# Fitting a minibinder to a PF14277 domain protein

The target is a PF14277 domain protein from Eubacteriales, possibly one domain of a longer chain: MTSTTDKLVILFVFDIMEMQLTEDSVLDICCNENNWMLYIDCKEAFSELVDAALISMTPNNSNGRPLYAITNDGSQCLASFYTRIPSHLRDMITDYVRSNRLRVRKQQEYFSDYYKNQDGSYSVILKIFDGNQTILDLKLNVATRQTAKWIFKNWGDKASQVYGSIHELLMD

The starting design is a 75-residue minibinder: MDEKEKELKSISVLNIEDVMEEYKSKGYELSTYKAKSEKGKEIEILAAKSGDYYYNFYIDRERNKLVYQQKTEVQ

Predicted structure:
Amino acid sequence: MTSTTDKLVILFVFDIMEMQLTEDSVLDICCNENNWMLYIDCKEAFSELVDAALISMTPNNSNGRPLYAITNDGSQCLASFYTRIPSHLRDMITDYVRSNRLRVRKQQEYFSDYYKNQDGSYSVILKIFDGNQTILDLKLNVATRQTAKWIFKNWGDKASQVYGSIHELLMD
Amino acid sequence: MDEKEKELKSISVLNIEDVMEEYKSKGYELSTYKAKSEKGKEIEILAAKSGDYYYNFYIDRERNKLVYQQKTEVQ
Repeated sequence: MTSTTDKLVILFVFDIMEMQLTEDSVLDICCNENNWMLYIDCKEAFSELVDAALISMTPNNSNGRPLYAITNDGSQCLASFYTRIPSHLRDMITDYVRSNRLRVRKQQEYFSDYYKNQDGSYSVILKIFDGNQTILDLKLNVATRQTAKWIFKNWGDKASQVYGSIHELLMD
Repeated sequence: MDEKEKELKSISVLNIEDVMEEYKSKGYELSTYKAKSEKGKEIEILAAKSGDYYYNFYIDRERNKLVYQQKTEVQ
């Protein structure tokens, strides 16, 4: 796919999702989940769309995360060049959004990662967002990669309960 | 395409720690280098050497991810 088509696909995703998206969500949607474009090309196209003000970052506080939205110029650009996106691809994107919009919205609420420390232990980073605001930010030290990976993989399923339990305990 | 490359292409995005631990323990030689994309931007590549081949991954350090690119021959 050409660089121009990659940008139009991203704009179409923003337009039809009708919500703010993180760059991570765009990469997951366009690359990891659907393989509509190469990861490197998606990062490049995303950056070029920001530079051209076709998508724009919503300001956040120092502890938040950037969220992006399509601009009026982006919507006009998409409308002018819409048919350059192959029709079968437009159908796939439309079907994806209809099936996945709520899941993507919810998945953007949660973040996890892990990395190895110099001493051989592992750090697991766990976050919950409300829009662009961070409402929970945990760092756990664990001894093994297996433990870190398990926590990392299961954060999405556990996050809401962990948040509620912490609030219950601290307000008790 | 060999079986390892098929597996890597089916998993488009990998956690850096997963690759480092798994491939190092299996005897792969890991190295990194900088290269230029087709558009001239500097990118970072992790190369995992096994036998006659390198398995090359794009490094997204901001997101702690590796993305499989291609297999190349060891000269």

The site has two main patches. On one, the target's Tyr39, Ile40 and Lys43, bordered by Asp24, Leu27 and Asn32, face the binder's third and fourth strands. On the other, a target strand running from Asp113 to Lys116 lies beside the helical residues Arg145 and Lys149, opposite the binder's second helix.

Nothing here was made or tested in a lab: all structures and outcomes are computed. Each trial modifies the working design, meaning the best so far, and is compared with it.

## The second helix and the Tyr114 patch

The first trial, D18E in the binder's second helix, leaves the ranking essentially unchanged. Asp18 hydrogen-bonds to the target's Tyr114 and forms salt bridges with its Arg145 and Lys149. Glutamate keeps the charge but is one carbon longer, and it only grazes those residues. The contacts do not explain why this costs so little. Asp18 stays.

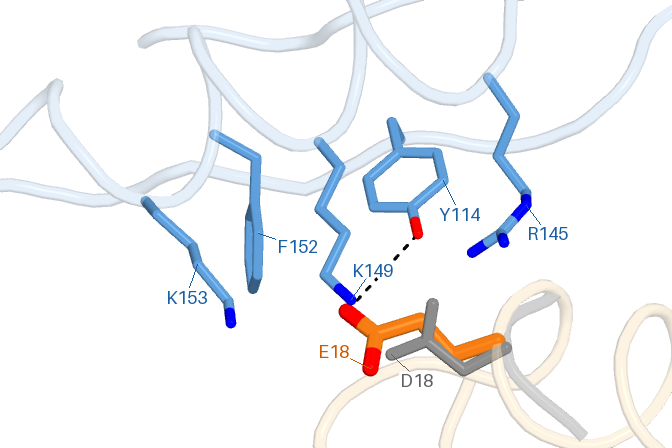
D18E near target Tyr114, Arg145 and Lys149, with the old side chain in gray, the new one in orange and target residues in blue. Throughout, dashed lines are the polar contacts of just the one model drawn; only those that persist from model to model count as bonds in the text.

With V13K and E17K, the design is predicted to bind more weakly. Val13, in the loop before the second helix, rests against target Asn32 and Tyr39, while Glu17 lies along target Tyr114, Tyr115 and Lys116. Neither lysine finds a lasting partner, and the binder shifts, bringing its Glu62 into a salt bridge with target Lys43. Lost hydrophobic contact or a positive charge near Lys116 could be responsible. Both are dropped.

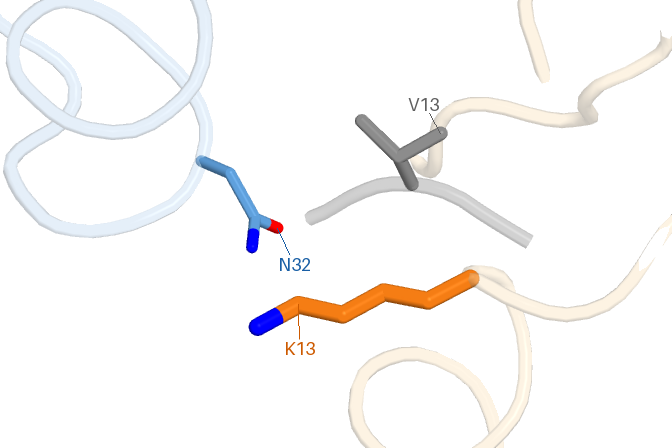
V13K near target Asn32, with the old binder laid onto the new pose.

Combining E17L, D18E, K39Y and V67M makes the modelled interface deteriorate sharply, and the set is discarded. Besides altering the helix, it replaces loop residue Lys39, which hydrogen-bonds to target Ser3, and fourth-strand Val67, which leans on target Tyr39. The binder can no longer be placed reliably. D18E was tolerated alone, which casts suspicion on the other substitutions or their combination.

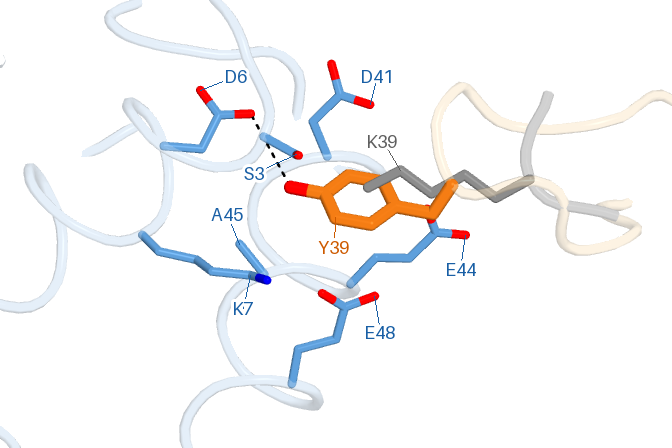
K39Y among target Ser3, Lys7, Glu44 and Glu48.

## The strands facing Tyr39 and Lys43

Next come N15A, E17M, D60E and V67K, which rank far worse and are not kept. The binder's loop residue Asn15 and helix residue Glu17 both touch target Tyr114. Third-strand Asp60 hydrogen-bonds to target Tyr39 and pairs with target Lys43, while Val67 offers Tyr39 a hydrophobic surface. With both patches disturbed, no dependable binding arrangement emerges, and the cause cannot be narrowed to one position.

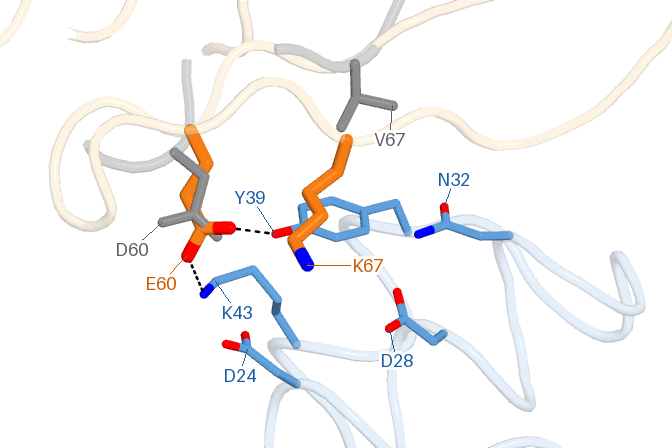
D60E and V67K around target Asn32, Tyr39 and Lys43.

D60T on its own is expected to reduce affinity greatly, and it leaves the binder's placement uncertain. Threonine can hydrogen-bond, but it is neutral and branches close to the backbone. It probably cannot replace a carboxylate that serves the target's Tyr39 and Lys43 at once. Asp60 remains.

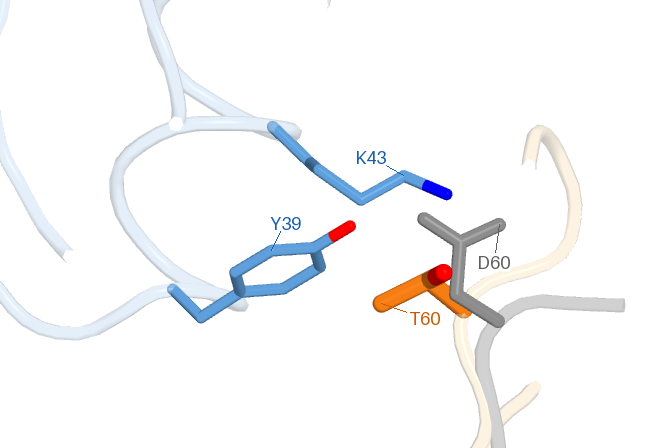
D60T near target Tyr39 and Lys43, with the variant laid onto the earlier design's pose.

## The binder's loops and fourth strand

The trial of L14Y, E17Q, E38K and K41N ranks better, and all four enter the working design. In the binder's loops, Leu14 and Glu38 had no regular partners. Now Tyr14 lays its ring against target Phe152, and Lys38 forms a salt bridge with target Asp41. On the second strand, Asn41 hydrogen-bonds to target Glu44, which the lysine only brushed. Gln17 gives up most of its predecessor's contact, while binder Lys39 comes near target Lys7 and meets Glu48. The aromatic contact and the charge pairing are both plausible contributors, but neither is isolated.

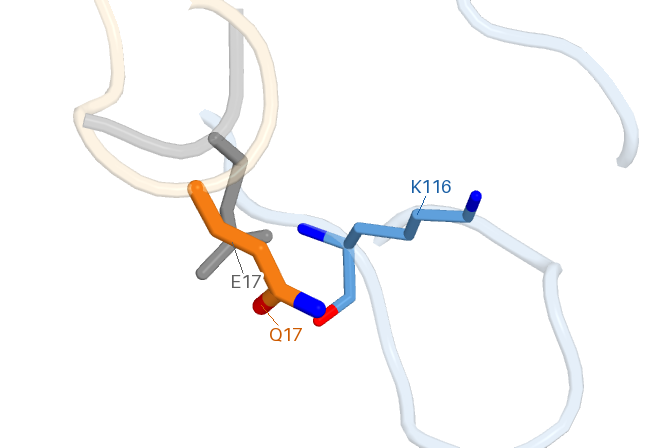
E17Q near target Lys116, with the old binder laid onto the new pose.

After V67G, the binder is predicted to bind more tightly, so glycine is carried forward. Removing the valine side chain from the fourth strand nearly abolishes its contact with target Tyr39, and binder Lys39 and Tyr58 lose hydrogen bonds to target Ser3 and Lys43. In exchange, Lys9 on the binder's first helix hydrogen-bonds to the backbone of target Cys31 and Asn32. The freed space may let the binder settle where Lys9 can reach.

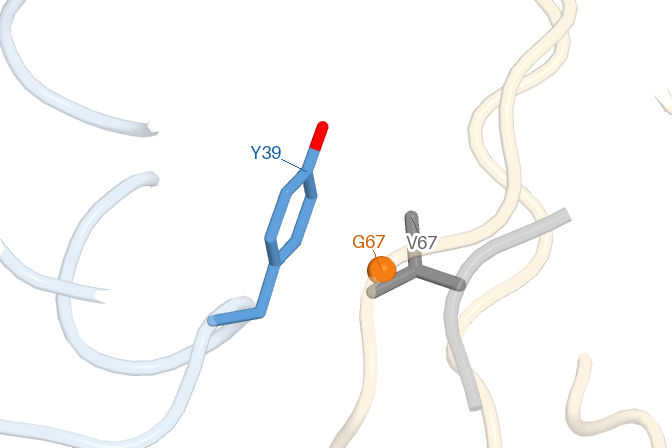
V67G beside target Tyr39.

K38R makes no appreciable difference to the ranking. In this loop, arginine preserves the salt bridge to target Asp41 and extends to the target's Asp6, Ser3 and Met1 backbone. Meanwhile, binder Tyr14 loses touch with target Lys153. Either positive side chain seems adequate here, and Lys38 is retained.

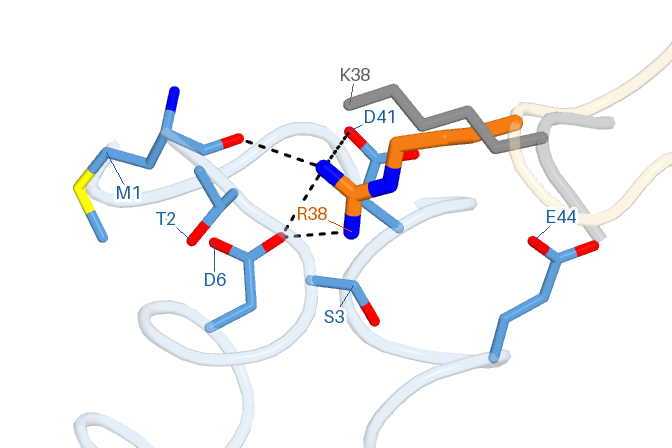
K38R among target Met1, Ser3, Asp6 and Asp41.

## Charge pairs around Asp24 and Lys43

Together, D60G and R63V cause a large deterioration in the modelled interface and are set aside. Binder Asp60 engages target Tyr39 and Lys43, and Arg63, in the following loop, lies over target Leu27 and pairs with its Asp24 and Asp28. Neither glycine nor valine can form a salt bridge, which may be why the binder has no well-defined position afterwards.

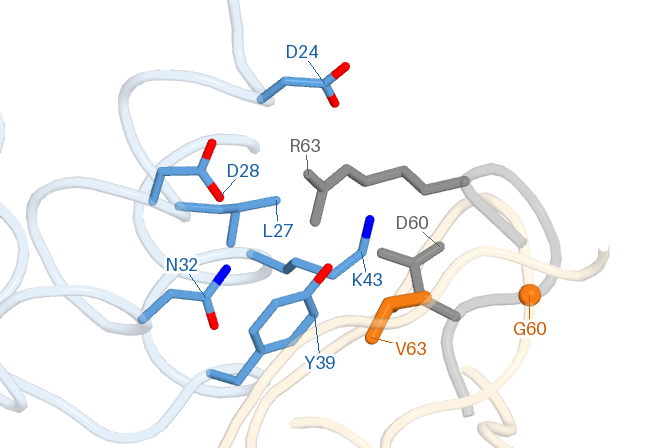
R63V and D60G near target Asp24, Leu27, Asp28, Tyr39 and Lys43, with the variant laid onto the earlier design's pose.

D60S ranks far worse, so aspartate stays. The serine holds neither target Tyr39 nor Lys43, and the binder moves. Its Arg63 ends up near the like-charged Lys43, its Lys9 releases the backbone of target Cys31, and its Tyr14 leaves target Lys149 and Lys153. As with threonine, a hydroxyl appears to be a poor stand-in for this carboxylate.

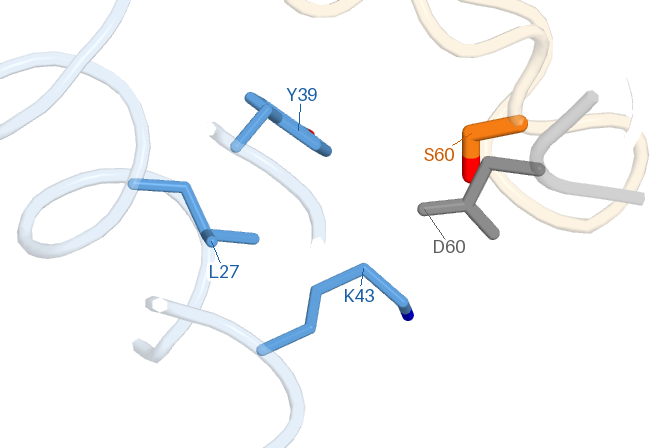
D60S near target Leu27, Tyr39 and Lys43.

## Contacts along the edges of the site

The pair N15E and G67V is expected to reduce affinity substantially and is not adopted. Binder Asn15 hydrogen-bonds to the backbone of target Tyr114, whereas glutamate merely lies against Tyr114 and Tyr115. Valine returns to target Tyr39, and binder Lys9 loses its hold on target Cys31 and Asn32. That reverses the trade seen with V67G, although Glu15 may share the blame.

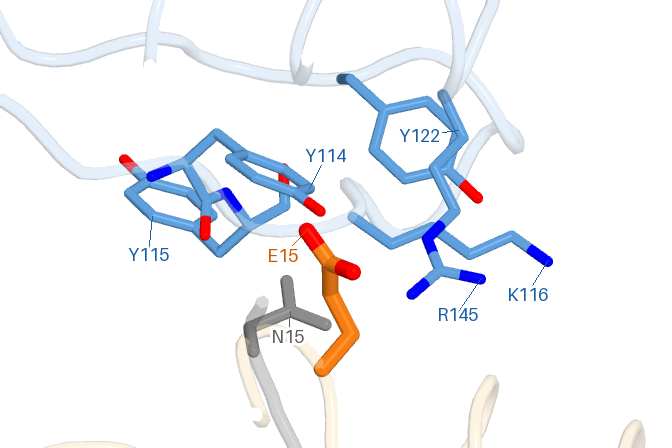
N15E near target Tyr114, Tyr115 and Lys116.

With E22R and K39P, predicted binding is much weaker, and neither is kept. Glu22, on the binder's second helix, had no consistent partner, and arginine there brings positive charge close to target Arg145 and Lys149. In the loop, Lys39 had been hydrogen-bonding through its backbone to target Glu44 and pairing with target Glu48. Proline has neither a backbone NH nor a charge, and both contacts disappear. Either change could be costly.

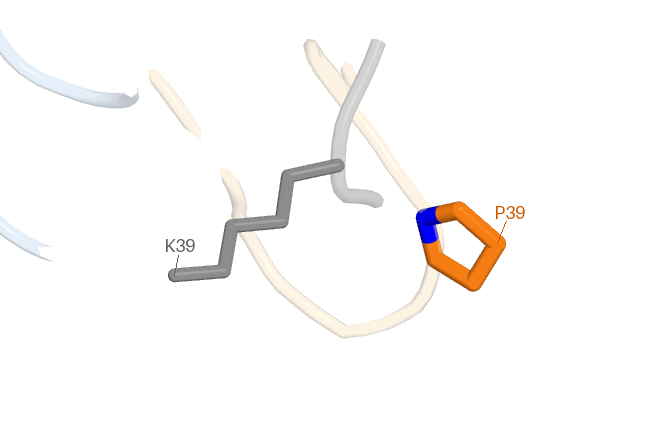
K39P, with the old binder laid onto the new pose and no target residue close enough to be drawn.

K9Q with G67L ranks far below the working design, which stays as it is. Binder Lys9 hydrogen-bonds to target Asn35 and the backbone of Cys31 and Asn32, but the shorter, neutral glutamine only skims Asn35. Leucine fills the space against target Tyr39, while binder Asn15 and Asp18 lose their hydrogen bonds to target Tyr114. Bulk at position 67 again accompanies a poorer result, though here Lys9 is removed too.

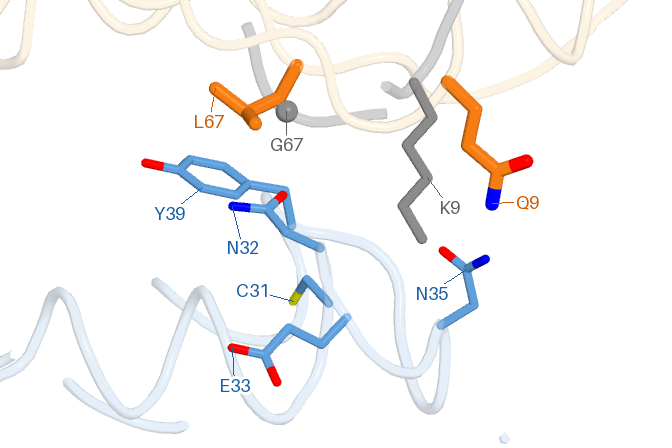
K9Q and G67L near target Cys31, Asn32, Asn35 and Tyr39.

The modelled interface improves with N15P and Q69N, and both join the working design. Binder Pro15 gives up the hydrogen bond to the target's Tyr114 backbone but nestles against both Tyr114 and Phe152. On the fourth strand, Gln69 had hydrogen-bonded to the backbone of target Tyr39 and Ile40, while the shorter asparagine just brushes target Leu38. Elsewhere, binder Gln17 gains a hydrogen bond to the backbone of target Lys116, Glu22 pairs with target Arg145, and Lys39 regains target Ser3. Proline may suit the aromatic surface and stiffen the loop, but its effect is not separated from that of Asn69.

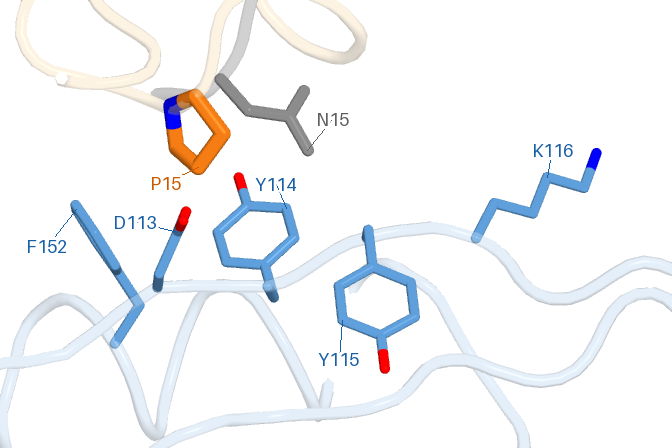
N15P near target Tyr114, Lys116 and Phe152.

## Polar contacts across both patches

A trial of D18L, E22D, K38E and Y58W is predicted to bind far more weakly and is discarded. Binder Leu18 touches target Tyr114 and Lys149 but cannot reproduce aspartate's hydrogen bond or its salt bridge to target Arg145. The shorter Asp22 also loses Arg145, and Glu38 no longer pairs with target Asp41. On the third strand, Trp58 keeps the tyrosine's contact with target Tyr39 and Ile40 but not Lys43. The combined loss of charge pairing is a likely cause.

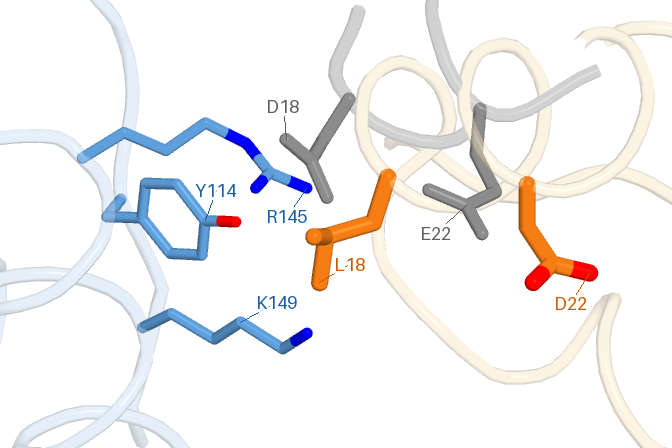
D18L and E22D near target Tyr114, Arg145 and Lys149.

For Y14F, E21G, N41M and R63E, the ranking is much worse, so the working design holds. Binder Phe14 retains the contacts with target Lys149 and Phe152. Glu21 had no stable partner to lose, though glycine may loosen its helix. Met41 rests on target Glu44 without asparagine's hydrogen bond. Glu63 replaces a salt bridge to target Asp24 with a negative charge beside Asp24 and Glu23. That repulsion is a natural suspect, even though binder Lys65 now pairs with target Asp24 and Asp28.

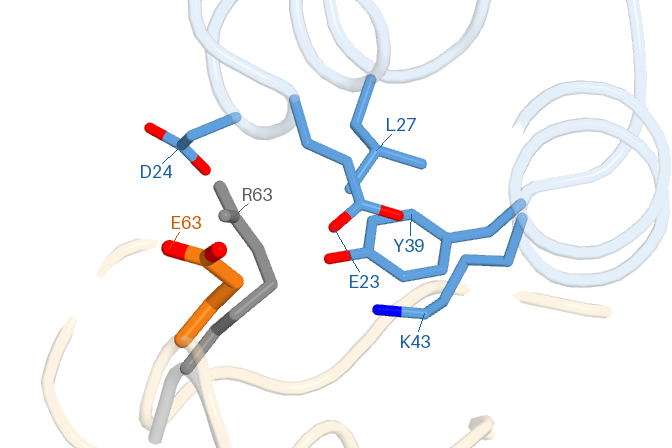
R63E near target Glu23, Asp24 and Leu27.

E22Y, K39H, N64E and L66Q together are expected to lower affinity markedly, and none is retained. They remove the salt bridge from binder Glu22 to target Arg145 and the one from Lys39 to target Glu48. On the fourth strand, Asn64, which hydrogen-bonded to target Asp113, becomes an acid that could repel it, while Leu66 had no persistent target contact. The resulting complex is too uncertain to interpret.

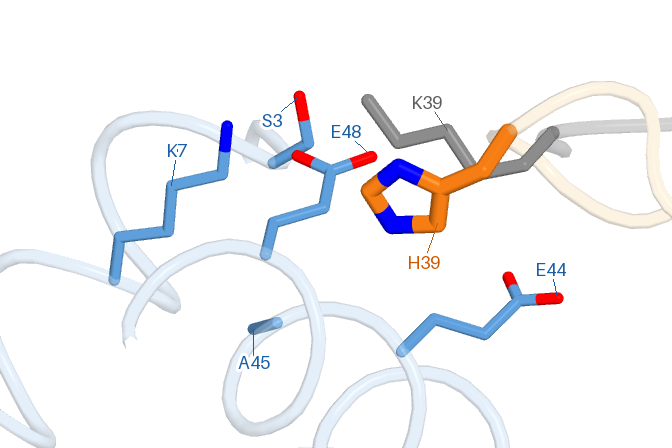
K39H among target Ser3, Lys7, Glu44 and Glu48.

With D18N, I43K, D60E and N64A, the modelled interface deteriorates severely, and the set is rejected. Binder Asn18 lacks the charge that paired with target Arg145, and Ala64 cannot hydrogen-bond to target Asp113 through its side chain. Second-strand Ile43 had made a hydrophobic contact with target Ile40, and lysine puts a charge there. Glu60 lengthens the acid that met target Tyr39 and Lys43. No trustworthy placement is found, so individual effects remain unknown.

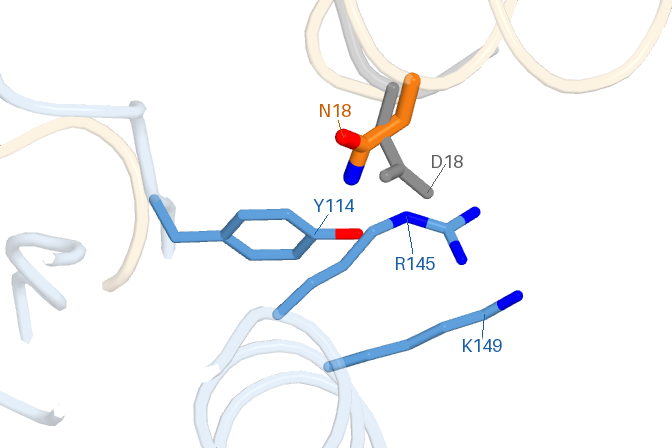
D18N near target Tyr114, Arg145 and Lys149, with the variant laid onto the earlier design's pose.

## The assembled interface

The best design overall carries L14Y, N15P, E17Q, E38K, K41N, V67G and Q69N. It ranks far better than the start, and its interface is predicted with confidence.

Its sequence is: MDEKEKELKSISVYPIQDVMEEYKSKGYELSTYKAKSKKGNEIEILAAKSGDYYYNFYIDRERNKLGYNQKTEVQ

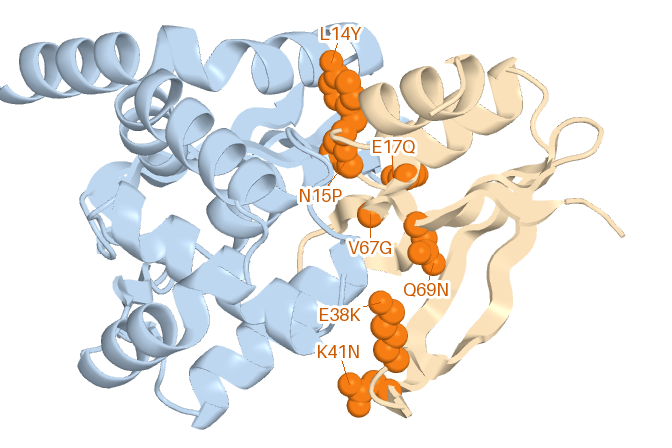
The whole final complex, with the target in pale blue, the binder in pale orange and the side chains that differ from the start as orange spheres.

## What this target wants

The predictions most clearly favor aspartate at binder position 60, engaging target Tyr39 and Lys43. Serine and threonine each rank far worse alone, as does every combination containing glycine or glutamate there. Nearby, binder Tyr58 and Ile43 cover target Ile40. Glycine is favored over valine at position 67, apparently because it lets binder Lys9 reach the target backbone at Cys31 and Asn32.

At the target's Tyr114 and Phe152, the favored design presents an aromatic ring at position 14 and proline at 15. Around these contacts, it matches charges: Asp18 and Glu22 face target Arg145, lysine at 38 (arginine does as well) faces target Asp41, Lys39 faces target Glu48, and Arg63 faces target Asp24. Binder Gln17, Asn41 and Asn64 add hydrogen bonds. Most of these preferences come from grouped substitutions and are correspondingly less certain.

The predictions argue against replacing Asp60, adding bulk at 67, or placing a positive charge at 22 or a negative one at 63. They also give no reward for contact as such: Arg38 touches more of the target without ranking better, while Gly67 touches less and improves the modelled interface.